# Side-chain swaps in a minibinder against FliS

FliS is a bacterial flagellar export chaperone that binds flagellin before its export. The site addressed by this 68-residue minibinder was a broad, mostly helical surface with one loop, mixing aromatic and aliphatic side chains with charged ones.

Target sequence: MNLAFALNTYNQTKATSEANKKDGYEAVKYALDQVIGSMEKLNNGLKAEEKEHHFERALSSIYFLQKCLDFEQGGELAKNLFKVYEYCRVQIIEFALKGTVKKLDTAIEFVQTILEGWEGIRT

Starting binder sequence: SADEKASLIVKLPDPSDLASPEKYEASRLKAAKKAQEVFGLDNASDMSEEEIREAAREVLEGLRRLAQ

Here is the predicted structure of the unmutated complex.
């Protein structure tokens, strides 16, 4: 997995969408959806080109989610979010390095739990 | 209101911080290092799956309290 390539793909996508601070809720929701969708694709067995695409999308989305955390204001909630994101990052990298020996089911479950909570703040 | 609640947890990066892969990776590493050093996280990769599951549960509960 080429980290620079993954970040370049992310930057291109984000530049065309013109993210701004007013869209914090939607930007995070989008990234969470991207992580879940990409991990589900990886779990289902893909051709090499499709695998690399979804690795890059998952990793760039996780990097965005980690970068967005405000530890000063978010406190314990931000710390727990970082822990889950970092676990997922490691799992995705191990999946990429070890082929399909390891499944991403648990990482998907954890991000789905976060997404459930995140969607709940829209009321 | 959703954006107001979100702003209590996240701060979207300045687009210039995303201008190059090098800047983005530097920002991510700084955030990861700060989480490890300042918030008492020794290393998330050293945490058991059970500890991460509890963290995810605490996130869900925390977000539910924020929603109210």
């Amino acid at each position: 997995m080429n980290l620079a390539f993954a970040l370049n793909t992310y930057n291109q996508t984000k530049a065309t969408s013109e993210a701004n601070k007013k869209d914090g809720y939607e930007a995070v929701k989008y990234a969470l959806d991207q992580v879940i969708g990409s991990m589900e694709k990886l779990n289902n067995g893909l051709k090499a080109e499709e695998k690399e695409h979804h690795f890059e999308r998952a990793l760039s989305s996780i990097y965005f989610l980690q970068k967005c955390l405000d530890f000063e204001q978010g406190g314990e909630l931000a710390k727990n979010l970082f822990k889950v994101y970092e676990y997922c990052r490691v799992q995705i990298i191990e999946f990429a390095l070890k082929g399909t020996v390891k499944k991403l089911d648990t990482a998907i479950e954890f991000v789905q739990t976060i997404l459930e909570g995140w969607e709940g703040i829209r009321t | 209101s959703a954006d107001e609640k979100a702003s209590l947890i996240v701060k979207l990066p300045d687009p210039s911080d995303l201008a190059s892969p090098e800047k983005y990776e530097a920002s991510r590493l700084k955030a990861a290092k700060k989480a490890q050093e300042v918030f008492g996280l020794d290393n998330a990769s050293d945490m058991s799956e059970e500890e991460i599951r509890e963290a995810a549960r605490e996130v869900l509960e925390g977000l539910r309290r924020l929603a109210q």

All structures and outcomes here were computed, so each change in binding was a prediction and never a measurement.

In the starting model, binder helix 1 lay against target Tyr25 and Trp118, and the stretch leading out of it made backbone hydrogen bonds with target Cys68 and Asp70. Helix 2 covered target Tyr63, Phe71 and Phe82, while helix 3 ran past target Tyr87, Phe110 and Leu77. A script chose the swaps. Each candidate was built from, and compared with, the best design up to that point, called the reference.

## 1. Ala31Gln

Ala31Gln, in binder helix 2, was neither favored nor disfavored by the calculation. Alanine had only grazed target Phe71, whereas glutamine reached target Gln66 and Lys67 and hydrogen-bonded to the Gln66 backbone. Meanwhile, binder Lys34 lost its salt bridge to target Glu72. The new bond may have done little more than repay the cost of taking an amide out of water. The starting design remained the reference.

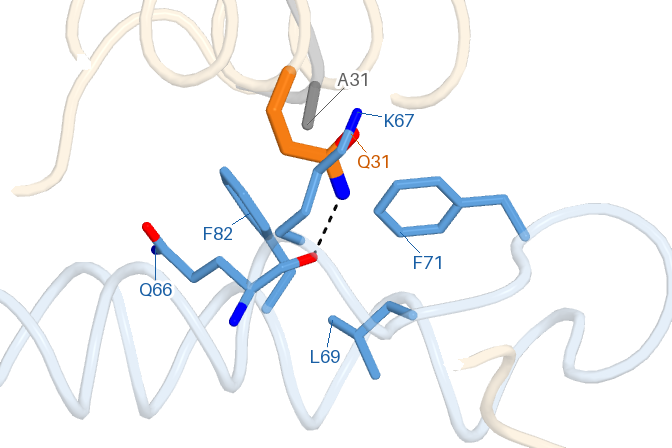
Ala31Gln is shown with the old side chain in gray, the new one in orange and target residues, including Gln66, Lys67 and Phe71, in blue. These views use one predicted model apiece and draw its polar contacts as dashes; a bond that most other predictions lack is treated as absent in the text.

## 2. Val10Phe

The calculation disfavored Val10Phe, in the loop after binder helix 1. Valine had nestled among target Val28, Cys68 and Trp118. Phenylalanine kept those neighbors and added target Leu69 and Leu81, while the salt bridge from binder Lys34 to target Glu72 disappeared. The ring suited the hydrophobic surroundings chemically, but was probably too large to fit without strain. Valine was retained.

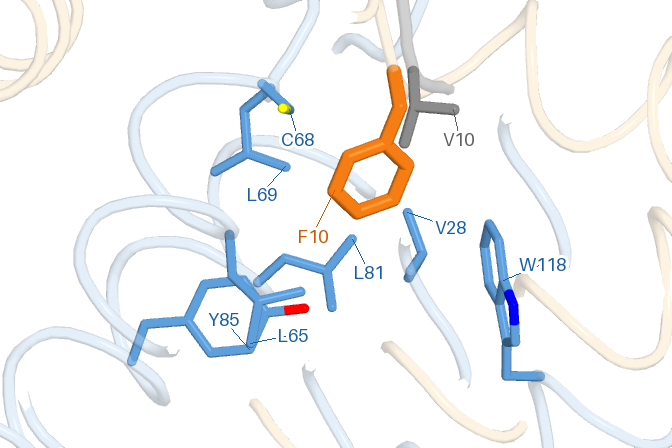
Val10Phe is shown among target Val28, Cys68, Leu69, Leu81 and Trp118.

## 3. Ile52Lys

Ile52Lys, in binder helix 3, was disfavored and set aside. Isoleucine had rested against target Lys83, Val84, Tyr87 and Phe110, and lysine held on to only the aromatic residues. Binder Glu49 also lost its hydrogen bond to target Tyr87. Placing a charge in a largely nonpolar patch likely cost more than was recovered elsewhere, as in the new packing of binder Ile9 on target Trp118.

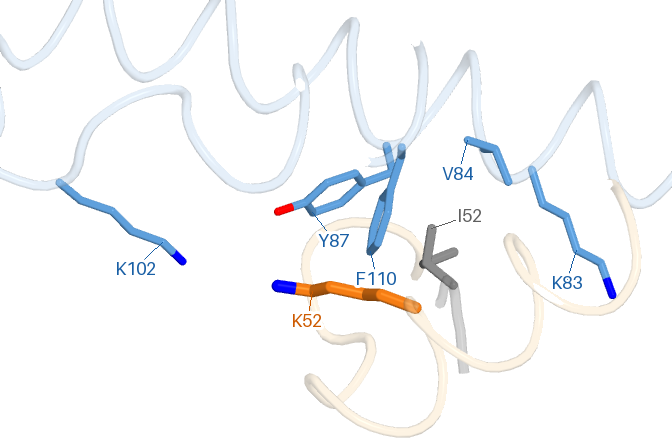
Ile52Lys appears with target Lys83, Val84, Tyr87 and Phe110.

## 4. Arg64Met

Arg64Met, near the end of binder helix 3, left predicted binding essentially unchanged. Arginine had formed a salt bridge with target Glu116, and methionine found no lasting partner. The ion pair apparently contributed little, as is common where water competes for both charges. The reference kept its arginine.

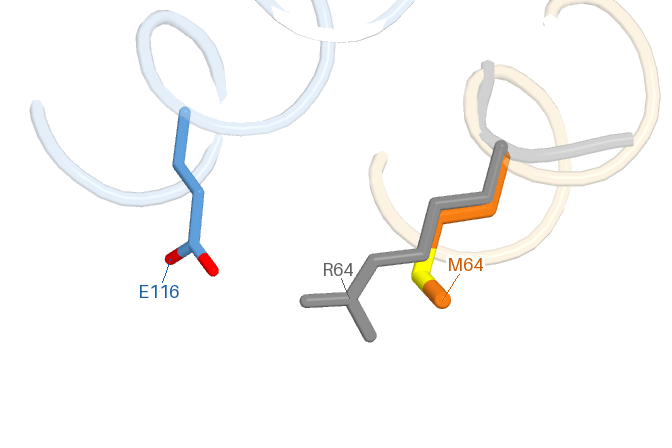
Arg64Met is drawn beside target Glu116.

## 5. Tyr24Arg, Ala31Leu and Ala44Arg

Tyr24Arg and Ala31Leu in binder helix 2, together with Ala44Arg in the following loop, were favored by the calculation. Tyrosine at position 24 had touched target Tyr10 and Tyr63; arginine stayed against Tyr63 and formed a salt bridge with target Glu56. Leucine at 31 settled among target Tyr63, Gln66, Lys67 and Phe71, where alanine had hardly reached the surface. Arginine at 44 gave up alanine's contact with target Glu86.

Elsewhere, binder Ser27 gained a hydrogen bond to target Tyr63, and binder Leu8 lost its backbone bond to target Gly74. The new ion pair and fuller packing were plausible sources of the gain, but this candidate could not separate them. All three swaps entered the new reference.

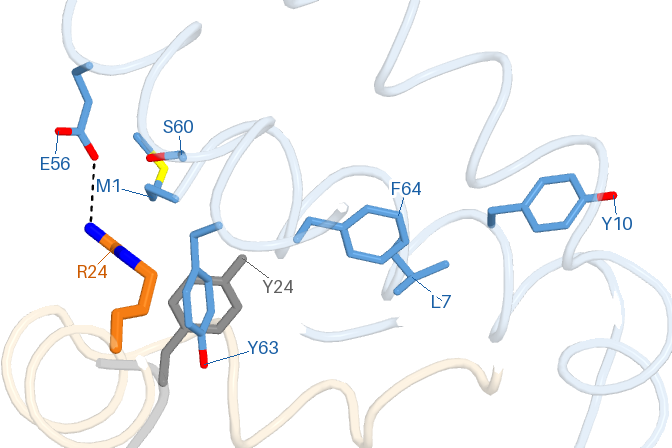
Tyr24Arg is shown with target Tyr10, Glu56, Ser60 and Tyr63.

## 6. Leu18Met, Val59Tyr and Gly62Tyr

The calculation strongly disfavored the combination of Leu18Met, in the binder's first loop, with Val59Tyr and Gly62Tyr, in helix 3. Methionine kept leucine's contact with target Tyr63 but exchanged target Ala4 and Phe64 for Leu3 and Leu7. Tyrosine at 59 still met target Leu77 and Leu81, but lost valine's contacts with Asn80 and Ile114. Tyrosine at 62 leaned on target Leu77, which glycine had only brushed.

Two large rings about a helical turn apart may have crowded the interface, although no single swap could be blamed. None was carried forward.

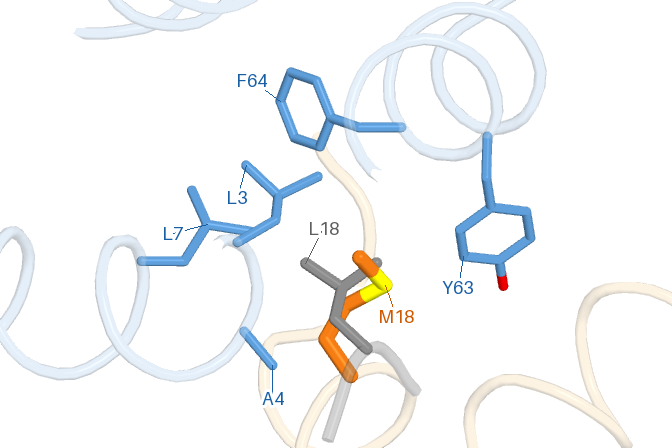
Leu18Met appears near target Leu3, Ala4, Leu7, Tyr63 and Phe64.

## 7. Lys11Leu

Lys11Leu, in the binder's first loop, was favored and joined the reference. The backbone hydrogen bond to target Cys68 survived, and leucine added packing against target Asp70. Lysine had made no salt bridge with that aspartate, so removing the charge sacrificed no ion pair there. A less flexible, nonpolar side chain may have helped to shelter the backbone pairing.

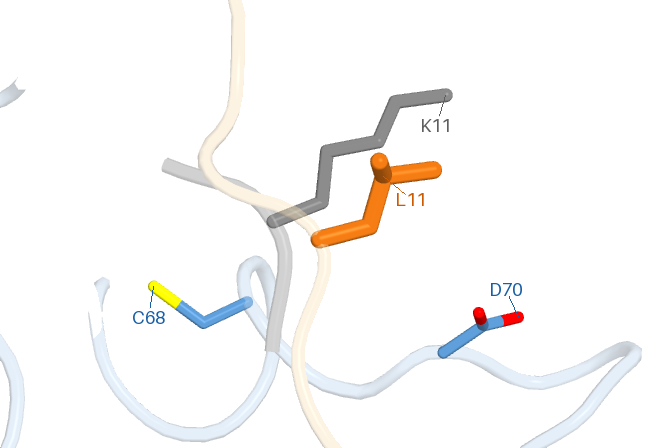
Lys11Leu is drawn with target Cys68 and Asp70.

## 8. Gln36His

Gln36His, in binder helix 2, was disfavored by the calculation. Neither side chain made a persistent contact with the target. New contacts appeared elsewhere, including binder Ile9 with target Trp118 and binder Ala55 with target Lys83, but they did not explain the result. Glutamine stayed.

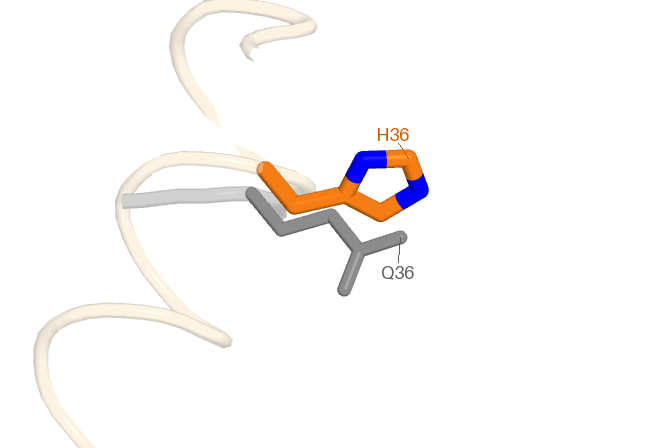
Gln36His is shown with no target residue close enough to be drawn.

## 9. Arg28Asp

Arg28Asp, in binder helix 2, was heavily disfavored. Arginine had lain against target Arg89 despite their like charges. Aspartate instead formed a salt bridge with target Lys67 and a hydrogen bond with target Tyr63. Around it, however, binder Leu11, Pro13 and Arg24 lost their packing on target Asp70, Lys67 and Tyr63, respectively.

The short acidic side chain may have won its partners at the expense of the surrounding interface, outweighing any relief of charge repulsion. Arginine was kept.

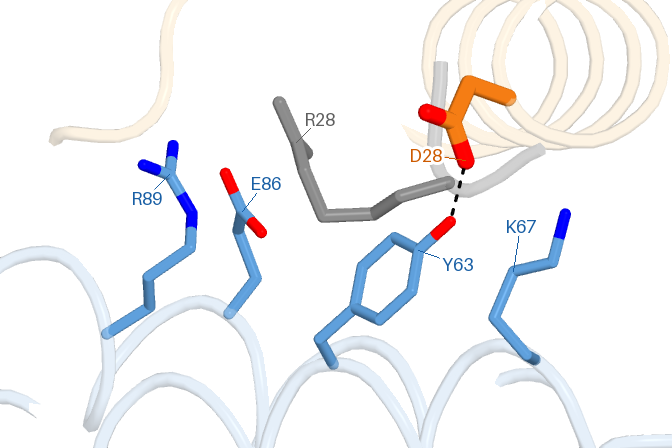
Arg28Asp appears with target Tyr63, Lys67, Glu86 and Arg89.

## 10. Met47Leu

The calculation disfavored Met47Leu, in the loop before binder helix 3. Methionine had reached target Glu86 and Tyr87, while leucine made no sustained contact. Binder Leu11 also slipped off target Asp70. Both side chains are hydrophobic, so the difference probably lay in the reach and flexibility of unbranched methionine, which remained in the reference.

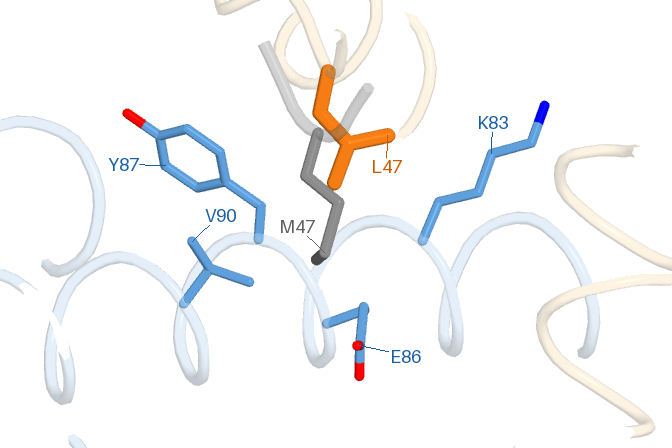
Met47Leu is shown near target Lys83, Glu86, Tyr87 and Val90.

## 11. Leu60Val

Leu60Val, in binder helix 3, was disfavored and dropped. Leucine had covered target Thr113 and Glu116, but valine only skimmed Thr113. Along the same helix, binder Glu58 lost its hydrogen bond to target Asn80, and binder Val59 and Leu63 parted from target Ile114 and Ile121, respectively. Valine is shorter and less suited to helices, and either property could have unsettled this stretch.

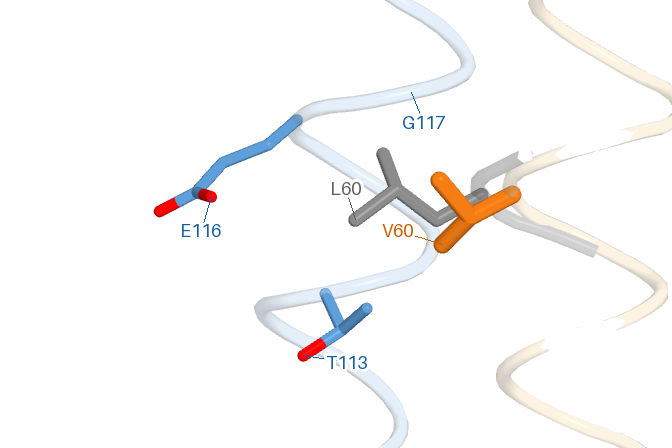
Leu60Val is drawn beside target Thr113, Glu116 and Gly117.

## 12. Arg44Pro

The calculation favored Arg44Pro, in the loop between binder helices 2 and 3, and this candidate became the reference. Arginine had had no stable partner, whereas proline rested on target Glu86, as the original alanine had. Binder Leu12, Glu49 and Ala55 also gained packing on target Asp23, Phe110 and Lys83, respectively. A compact residue seemed to suit this spot, and proline's restricted backbone may have steadied the loop. Proline and alanine were never compared directly.

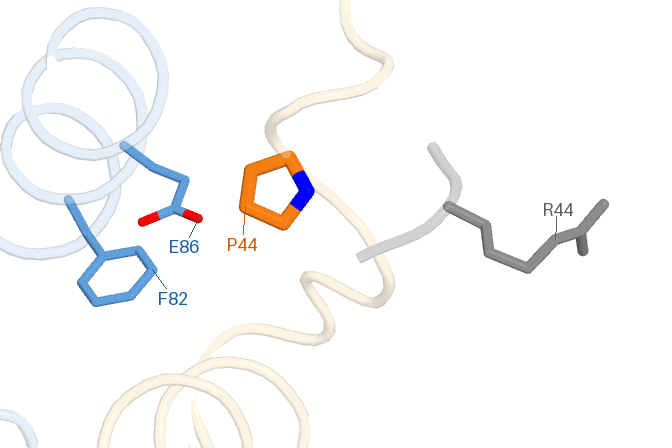
Arg44Pro is shown with target Phe82 and Glu86, with the old binder laid onto the new pose.

## 13. Arg28Tyr

Arg28Tyr, in binder helix 2, was strongly disfavored by the calculation. In this reference, arginine formed a salt bridge with target Glu86 while lying against Arg89. Tyrosine hydrogen-bonded to both and packed against target Tyr63 and Arg89, but could not supply the ion pair. Binder Leu31 also lost contact with target Tyr63, and binder Leu11 with target Asp70.

Together with the aspartate result, this suggested a preference for a long, positively charged side chain. The swap was not adopted.

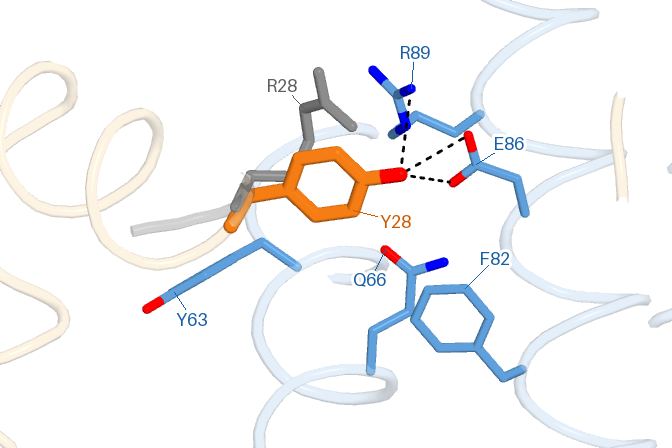
Arg28Tyr appears among target Tyr63, Glu86 and Arg89.

## 14. Leu31Gln

Leu31Gln, in binder helix 2, was disfavored by a wide margin. Leucine's packing against target Tyr63, Gln66, Lys67 and Phe71 gave way to a hydrogen bond with the Gln66 backbone. Glutamine had earlier done no better than alanine, so both comparisons were consistent with nonpolar bulk being worth more here than that bond. Leucine stayed in place.

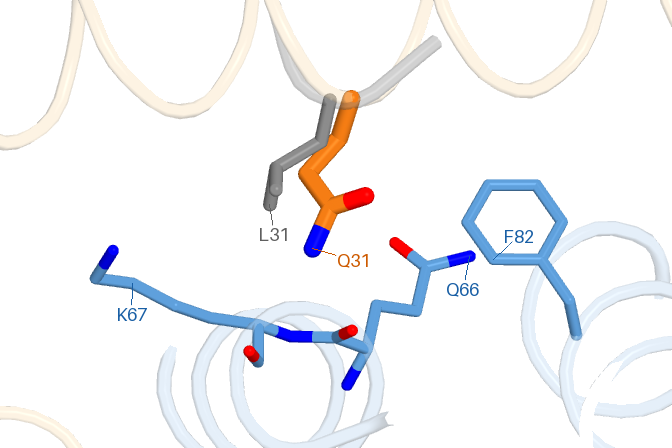
Leu31Gln is shown with target Gln66, Lys67 and Phe82, with the old binder superimposed on the new pose.

## 15. Gln36His

Gln36His, now made in helix 2 of the reference carrying Pro44, was strongly disfavored. Once more, neither residue engaged the target. The binder's first loop rearranged its contacts: Leu11, Leu12 and Leu18 left target Asp70, Asp23 and Phe64, respectively, while binder Asp17 and Leu18 picked up target Tyr63. The contacts did not reveal why a swap at position 36 should cost so much. The reference was unchanged.

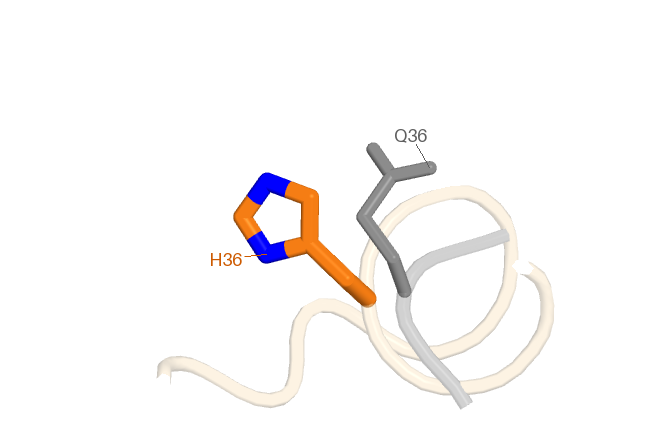
Gln36His is drawn without target residues, none being near enough.

## 16. Val10Ile

The calculation disfavored Val10Ile, in the binder's first loop. Isoleucine kept valine's contacts with target Val28 and Cys68 and added Trp118. Farther along, binder Ala19 lost its backbone hydrogen bond to target Tyr63, and binder Arg24 its packing on target Ser60. As with phenylalanine, extra bulk may have displaced the loop, even though only one carbon was added. Valine was kept.

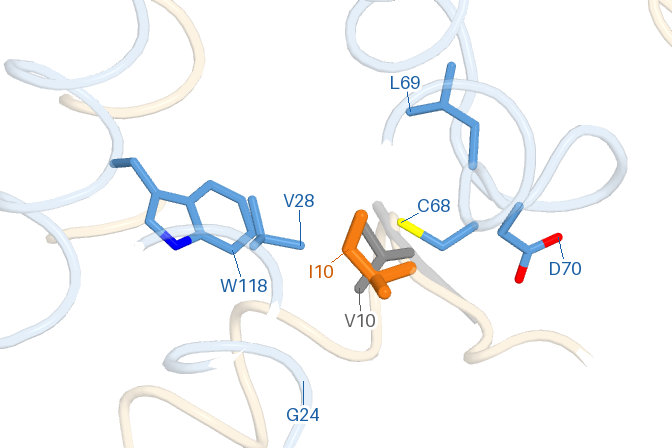
Val10Ile appears with target Val28, Cys68 and Trp118.

## 17. Val10Ile, Arg28Tyr and Ala55Val

Val10Ile in the binder's first loop, Arg28Tyr in helix 2 and Ala55Val in helix 3 were disfavored as a set. Isoleucine again added target Trp118, and tyrosine again replaced the salt bridge to target Glu86 with hydrogen bonds to Glu86 and Arg89. Valine at 55 kept alanine's contacts with target Asn80 and Lys83 and also reached Val84.

The setback was smaller than with Arg28Tyr alone, but Ala55Val was never tested by itself and could not be credited for that. None of these swaps was retained.

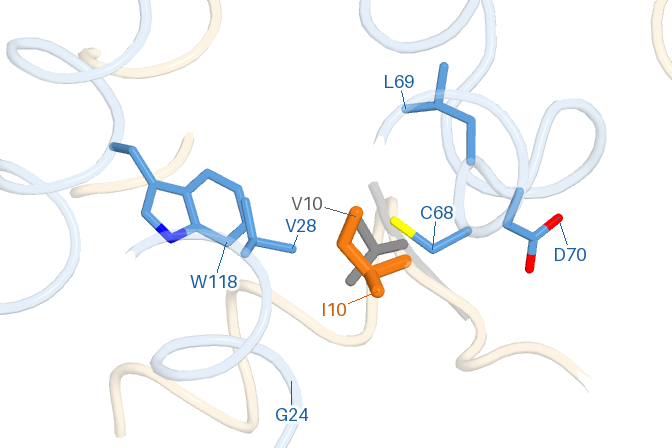
Val10Ile is shown among target Gly24, Val28, Cys68 and Trp118.

## The final design

Candidate 12 was the best overall, differing from the start by Lys11Leu, Tyr24Arg, Ala31Leu and Ala44Pro. The calculation strongly favored it over the starting design, and its interface was predicted with confidence.

Final binder sequence: SADEKASLIVLLPDPSDLASPEKREASRLKLAKKAQEVFGLDNPSDMSEEEIREAAREVLEGLRRLAQ

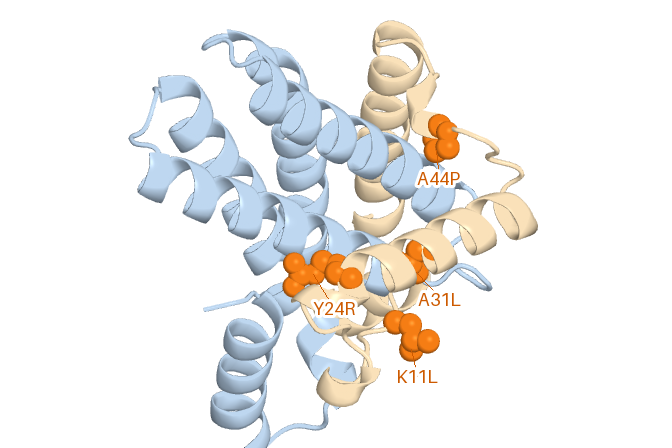
The whole final complex is shown with the target in pale blue, the binder in pale orange and the side chains that differ from the start as orange spheres.

## What the predictions favored against FliS

In the binder's first loop, the predictions favored a small valine at 10, against target Val28 and Cys68, and leucine at 11, pairing through its backbone with target Cys68. In helix 2, they favored nonpolar leucine at 31, beside target Tyr63 and Phe71, and long, basic arginine at 28, near target Glu86. Arginine at 24, facing target Glu56, was supported only as part of a combination.

In the second loop, compact proline at 44 and flexible methionine at 47 were preferred. Helix 3 presented an aliphatic face, with Ile52 on target Tyr87 and Phe110, Leu60 on target Thr113, and Val59 and Leu63 on target Leu77. The salt bridge at binder position 64 appeared dispensable.

On the binder, the predictions argued against added bulk at 10, aspartate or tyrosine at 28, glutamine in place of leucine at 31, histidine at 36, leucine at 47, lysine at 52 and valine at 60. Tyrosines at 59 and 62 were suspect, though tested only together and alongside Leu18Met. Overall, the calculation favored side chains that fitted the available space, and a new hydrogen bond did not make up for disturbed packing.